Swapping side chains on a minibinder for a DUF3644 protein

The target is a DUF3644 domain-containing protein from Gammaproteobacteria: MVNSWELFLKAEILDALGEEKVFYKNGKSISISDALSLRIQNSDPVKRNIDTLISLRDQATHLLIPELQPQLSRLFQANVFNYQERYKNQMGNSPLAGQSVGMLSLVIDGPTPEISVIQKNYGVLAATEVAKFIQSFEHTNRELNSDKFSINIEYKLALVRNPNKSDLTLSTGEQGQKAIIITQAKDLNDTHPYFTDDAILAINMKQKTHKINRHSFQSIVFKHKIKKNPNSDMYNFTDRARYSEKFIAWVVTNIQEHKSWLQAALDDYNENKKTKK

The starting design is a 93-residue minibinder: SRVDLVKRLLEEAFEGYPNYDLKFNQYDDEEDGKPVILVSAILLNKNTGTVYKLSVLVKENGGIKFRIPSSDDPEFLDLGLDVARYLIRKLRS

Co-folded model of the target and the binder:
Amino acid sequence: MVNSWELFLKAEILDALGEEKVFYKNGKSISISDALSLRIQNSDPVKRNIDTLISLRDQATHLLIPELQPQLSRLFQANVFNYQERYKNQMGNSPLAGQSVGMLSLVIDGPTPEISVIQKNYGVLAATEVAKFIQSFEHTNRELNSDKFSINIEYKLALVRNPNKSDLTLSTGEQGQKAIIITQAKDLNDTHPYFTDDAILAINMKQKTHKINRHSFQSIVFKHKIKKNPNSDMYNFTDRARYSEKFIAWVVTNIQEHKSWLQAALDDYNENKKTKK
Amino acid sequence: SRVDLVKRLLEEAFEGYPNYDLKFNQYDDEEDGKPVILVSAILLNKNTGTVYKLSVLVKENGGIKFRIPSSDDPEFLDLGLDVARYLIRKLRS
Repeated sequence: MVNSWELFLKAEILDALGEEKVFYKNGKSISISDALSLRIQNSDPVKRNIDTLISLRDQATHLLIPELQPQLSRLFQANVFNYQERYKNQMGNSPLAGQSVGMLSLVIDGPTPEISVIQKNYGVLAATEVAKFIQSFEHTNRELNSDKFSINIEYKLALVRNPNKSDLTLSTGEQGQKAIIITQAKDLNDTHPYFTDDAILAINMKQKTHKINRHSFQSIVFKHKIKKNPNSDMYNFTDRARYSEKFIAWVVTNIQEHKSWLQAALDDYNENKKTKK
Repeated sequence: SRVDLVKRLLEEAFEGYPNYDLKFNQYDDEEDGKPVILVSAILLNKNTGTVYKLSVLVKENGGIKFRIPSSDDPEFLDLGLDVARYLIRKLRS
């Protein structure tokens, strides 16, 4: 994220202030700190957020431990939102355009680490630095009282381009090396997000030709043997019935384009009930 | 209740997006062996006809987990993040 901010702010400076402001007299491009000072005021919680992340980058591995994940996640989540908001305001489009973004999971309240546990696991020097970071972080958070500095959100973000759905994984080496892990895993909430009543609601929101209910939904599912394969591109059953966007679109298309399609499913379902008598 | 607050905050967040219709379903669910209430917010973009689902899990301790599904529509992802930011700001009080 810090590298993305540096490049973005230098592009802003080039556009707004000219090329001579992007470089020092010796020809080197300006630092991230100087770019920040040119574009974002010191009182702005966005600058305090980025400054904290720069400090973590420079102090590196002994603050990048799992026990600090709640604080690091709060800082990182705020930074992602701030970057996206500023990018959208300056460029008129999302920095996520043309990318698949994994499921975001946001947690409003999270645990605070116990310093005694950190001292036991990592030693006194590391525990002292962690305690200083937590104290400074919570002080700044209370003083600014701004979700632009830190937010209580846990989320998973994955950048998937054309290559094999790579998880961005900062691998843990030996014990004692820790990292913030941003992973994407295939999740049924992502591939098959709609429960039965969600699917009914979605179908009825997308078209008004024929309102469906649980009975007509069951009739459709029964006639077309949707549940025969408990893991298809339309349907999944692990702990409950789940439907994909492809299923929703397929039902809507058939209702709108084929006059008797729904009625045929209803007739088959009702006829099947009669033969069981 | 906490679930009713979440629904009201979602409705408030979508007042700024008049081209979206919003409807809710509610389910009893489970996360890591602990009970949660899942609020499904089903959205229709009236301009495109596209439907989306946003999910909010309400934990027994009052904690909130907001889920935005993956999408190749950058407008929807920005909307989901804006709504999440609104909820966070309101829930921090």

All structures and binding effects described here are computed, and none has been measured.

What does D29G+P74E+L77G do to the starting design, our first parent? Predicted binding is weaker. Glycine has no side chain to keep D29's salt bridge with target R240 or L77's packing against target V101, and E74 loses the proline's contact with target A97. Any of these losses could contribute.

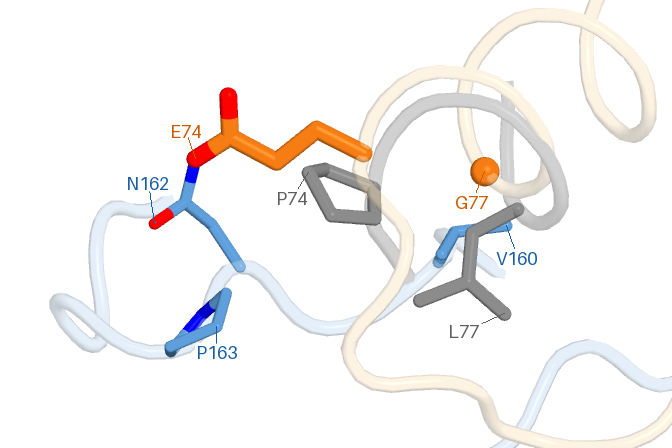
P74E+L77G near target V160, N162 and P163, with the old binder laid onto the new pose; old side chains are gray, new ones orange and target residues blue. The close-ups each come from a single predicted structure, whose polar contacts are dashed; the discussion ignores those that don't recur across predictions.

How does I64V+P74F+R92K fare? It scores about level with the parent, which stays. F74 spreads across target L96, G98, Q99 and V101, but position 64 gives up its backbone hydrogen bond and packing with target I108. Gain and loss may cancel, while position 92 was hardly engaged anyway.

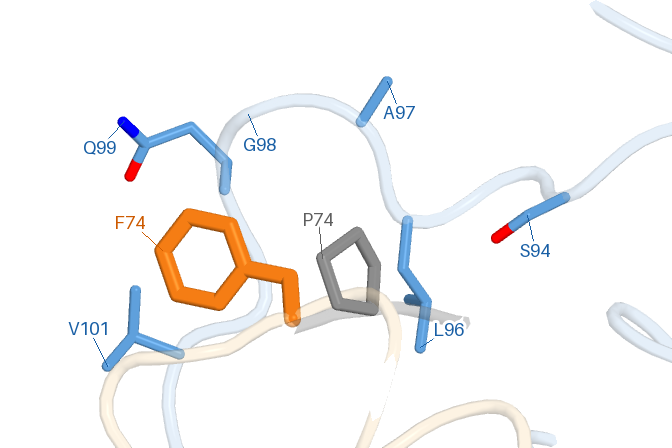
P74F beside target S94, L96, A97, G98, Q99 and V101.

What about I42K+K65R+F66Y? This candidate comes out far behind in the prediction, with no reliable bound structure. In the parent, I42 nestles among target Y194, D198, L201, A202 and M205, and F66 lies against target L106. Burying a lysine in that largely nonpolar first patch is probably costly, though the other swaps may share the blame.

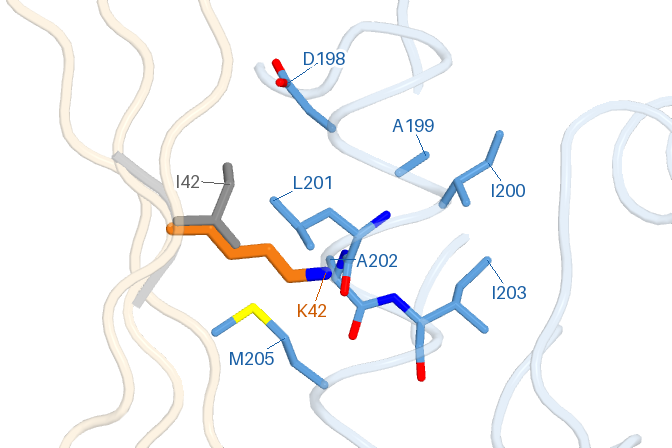
I42K laid onto the parent's pose, near target D198, L201, A202 and M205.

Where does I42M+L81Q+R85L land? It scores below the parent. M42 keeps part of the isoleucine's patch but misses target A202 and M205, and polar Q81 leaves target F81, Q84 and L104 for L168. L85 still meets target F81. The binder shifts and loses hydrogen bonds to target K206 and I108, suggesting a poorer overall fit.

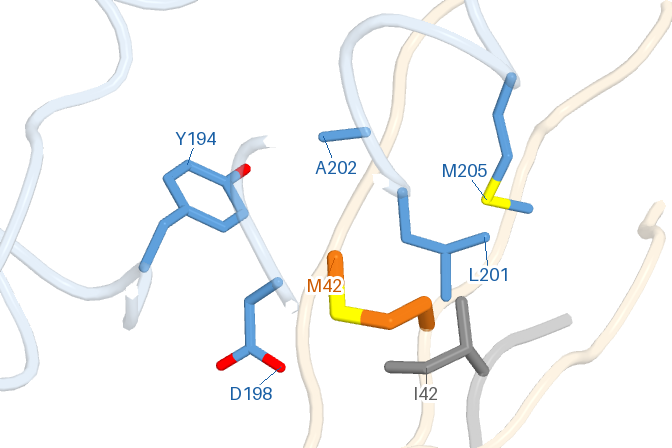
I42M among target Y194, D198, L201, A202 and M205.

What happens with K53F+R85Q? The modelled interaction gets much weaker. Both new side chains keep their old neighbors, but F53 cannot make the lysine's salt bridge with target D198 or its hydrogen bond to target P193, and Q85 drops a hydrogen bond to target F81. Nearby bonds to target Y194 and K206 also go. Packing alone seems a poor substitute for these polar links.

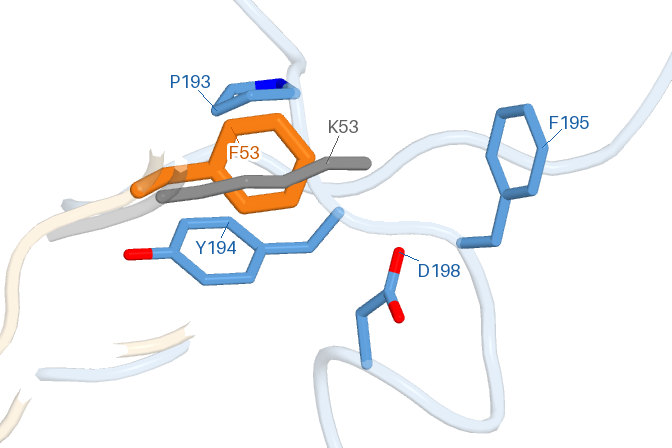
K53F against target P193, Y194, F195 and D198.

And K53E+P69F+P74V? It is predicted to bind far more weakly, and its placement is uncertain. In the parent's pose, E53 would face target D198 with a like charge, a plausible source of repulsion. Replacing two prolines could also disturb the binder's loop and the start of its second helix.

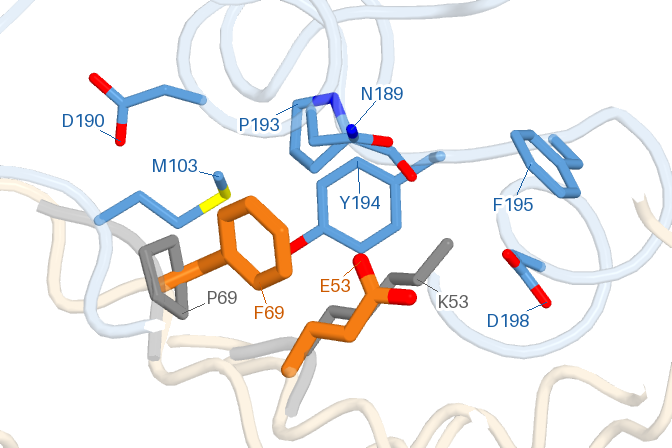
K53E+P69F laid onto the parent's pose, near target N189, D190, P193, Y194 and D198.

How does F24Y+L44V+F66K compare? It scores far below the parent and yields no trustworthy pose. L44V shortens a side chain that rested on target M205, and F66K puts a charge where a ring met target L106. Lost hydrophobic packing is a reasonable guess, but there are no dependable new contacts to check.

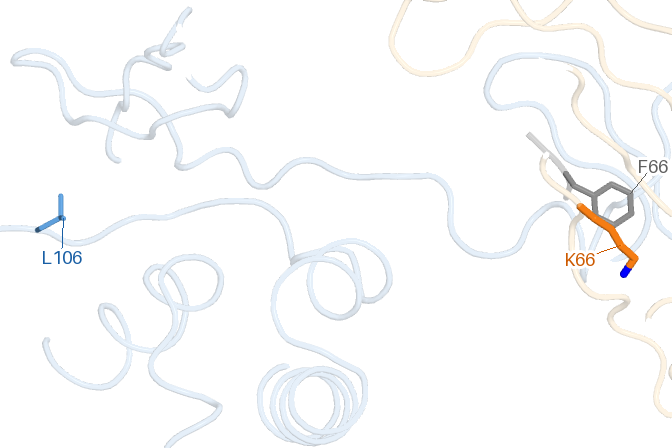
F66K with target L106.

What comes of Y52K+G63L? It is predicted to bind more tightly and becomes the parent. Y52 only grazed target Y194, whereas K52 forms a salt bridge with target E245. L63 reaches target V160 and S171, where glycine had no lasting contact. The binder also moves, trading I64's hold on target I108 for salt bridges from K65 and R67 to target D167. Either swap could drive the gain.

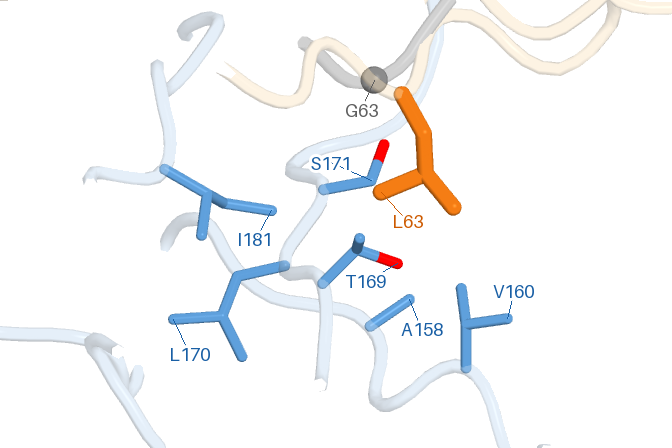
G63L near target V160, L170 and S171, with the old binder laid onto the new pose.

Does K23R+L44F+I64V change things? Predicted binding is about the same, so the parent stays. R23 keeps the contacts with target L201 and M205, F44 adds target K206, and V64 meets target I108. The pose moves to restore backbone pairing with target L104 and L106 but loses the bridges to target D167, perhaps an even trade.

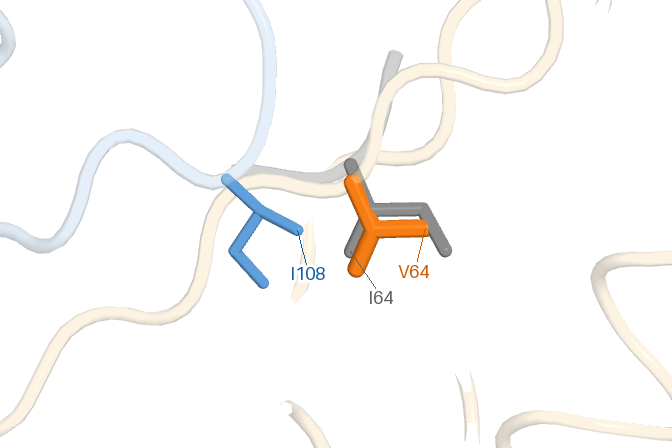
I64V beside target I108, with the old binder laid onto the new pose.

What is the effect of N61S+F66M+R67Q? The modelled interaction gets stronger, and this candidate takes over as parent. F66 had no stable contact in the previous pose, while M66 pairs its backbone with target L106 and leans on target I108. Q67 exchanges the salt bridge to target D167 for packing with target M103, and S61 sits free. With I68 also pairing with target L104, the swaps together appear to seat the binder's fourth strand along the target's strand.

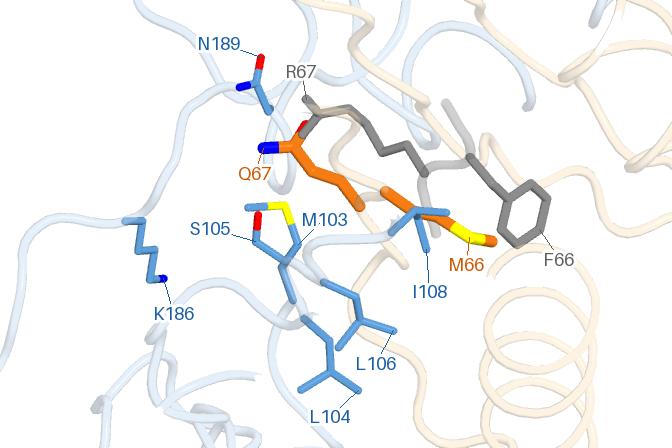
F66M+R67Q alongside target M103, L104, S105, L106 and I108.

How about D32E+S71T? The prediction hardly moves, and neither swap is kept. Position 32 stays out of contact, and position 71 bonds to target V101 through its backbone, which threonine supplies just as serine does.

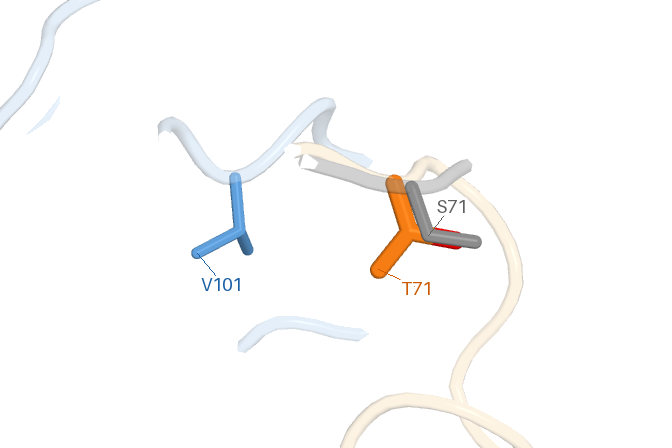
S71T next to target V101.

What does L81I+R89L do? It scores roughly even, leaving the parent in place. I81 rests on target F81 as leucine did, while L89 gives up the salt bridge with target D147. That bridge may matter little, or new packing from V51 onto target Y194 and A202 may offset it.

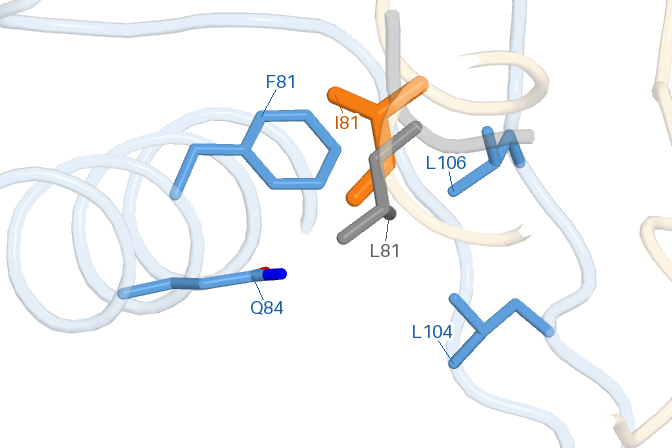
L81I near target F81, Q84, L104 and L106.

Where does I64V+I88R come out? It is about level in the prediction and is not carried forward. V64 preserves the backbone bonds to target I108 and D109. R88 loses the isoleucine's packing against target I108 and I151, and the contacts do not explain why that costs so little.

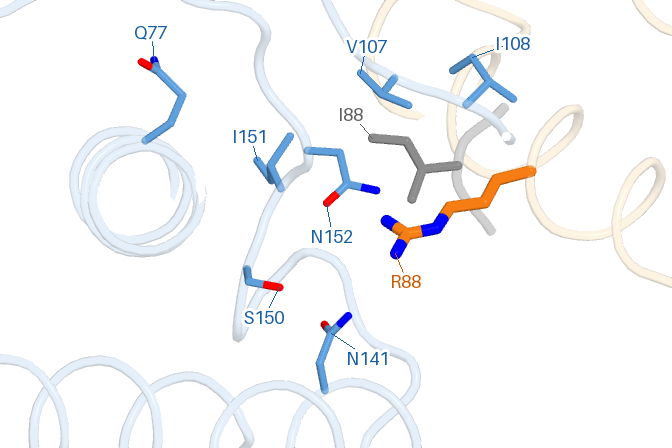
I88R near target I108, N141, S150, I151 and N152.

What about three tyrosines, N25Y+L38Y+L77Y? Predicted binding is weaker. Y25 still bonds to target D197 but loses the hydrogen bond to target D198, and Y38 leaves target F195. Y77 moves from target L96 and V101 to G102 and L104. The larger rings may fit poorly, though no single swap can be blamed.

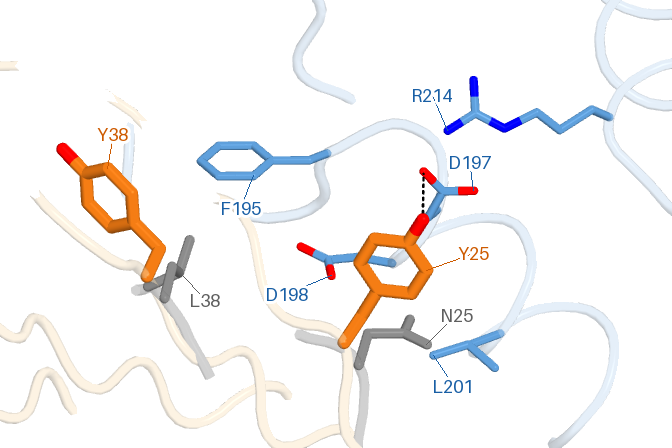
N25Y+L38Y near target F195, D197, D198, L201 and R214.

How does V51W+R89M+R92Y fare? The modelled interaction is essentially unchanged, and the parent stays. W51 covers much more surface than valine, reaching target E245, I248, A249 and V252. However, M89 loses target D147, Y92 leaves target N145 for I153 and K178, and the shifted pose breaks K52's bridge to target E245. The added packing may only repay those losses.

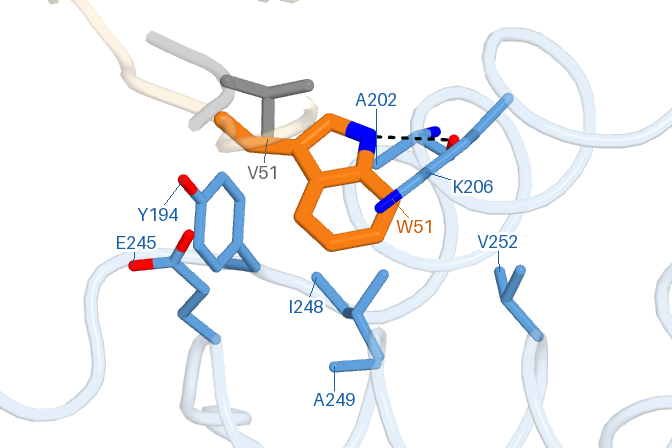
V51W among target Y194, A202, K206, E245, I248, A249 and V252.

What happens with D32E+L44F? It scores about the same as the parent and is set aside. E32 again finds no partner, while F44 keeps target M205 and adds K206. The ring seems tolerated without offering an advantage.

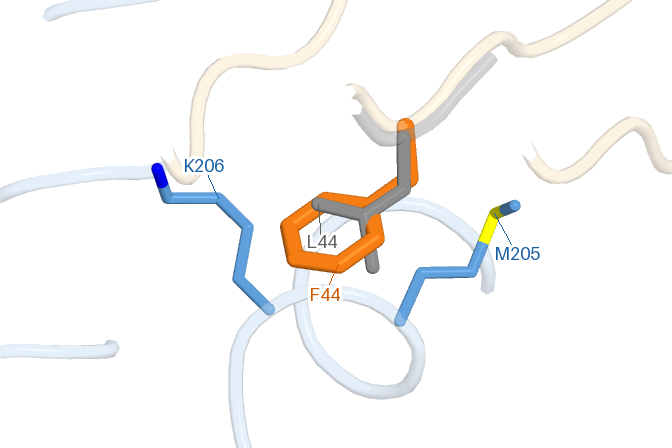
L44F against target M205 and K206.

The best design carries Y52K+N61S+G63L+F66M+R67Q. It is predicted to bind more tightly than the start, with a confidently modelled interface: SRVDLVKRLLEEAFEGYPNYDLKFNQYDDEEDGKPVILVSAILLNKNTGTVKKLSVLVKESGLIKMQIPSSDDPEFLDLGLDVARYLIRKLRS

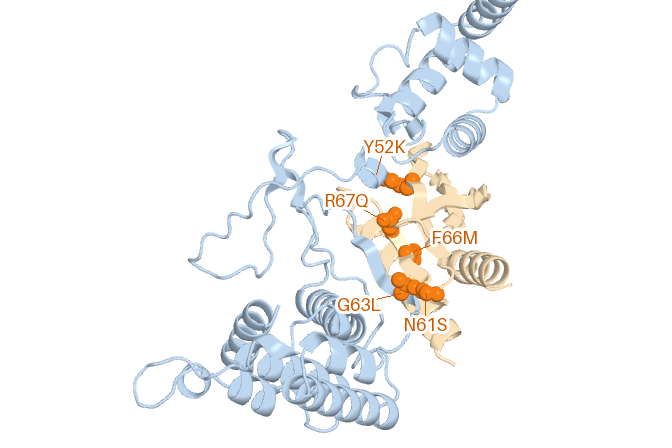
The final complex, with the target pale blue, the binder pale orange and the side chains that differ from the start as orange spheres.

The predictions favor a binder that holds two parts of this target. Around target D198, they favor polar partners: binder N25, Y27 and S40 for hydrogen bonds, and a positive K53. Next door, hydrophobic binder I42 covers target Y194, L201, A202 and M205, leucine or phenylalanine serves at binder position 44, and binder K52 can pair with target E245.

The other part is the target strand from L104 to D109, which binder positions 64, 66 and 68 join backbone to backbone. Isoleucine or valine suits position 64, and M66 with Q67 belongs to the favored combination. Binder L63 arrived with a gain but has no steady contact in the final pose. On the binder's second helix, nonpolar L77 and leucine or isoleucine at 81 add packing, while 88, 89 and 92 look more forgiving.

Since every candidate combines swaps, the warnings are inferences. The predictions argue against a charge at binder position 42 or 66, replacing K53, stripping D29 and L77 to glycine, and crowding positions 25 and 38 with rings. They also give little reward for extra bulk that adds contacts in one place while undoing them in another.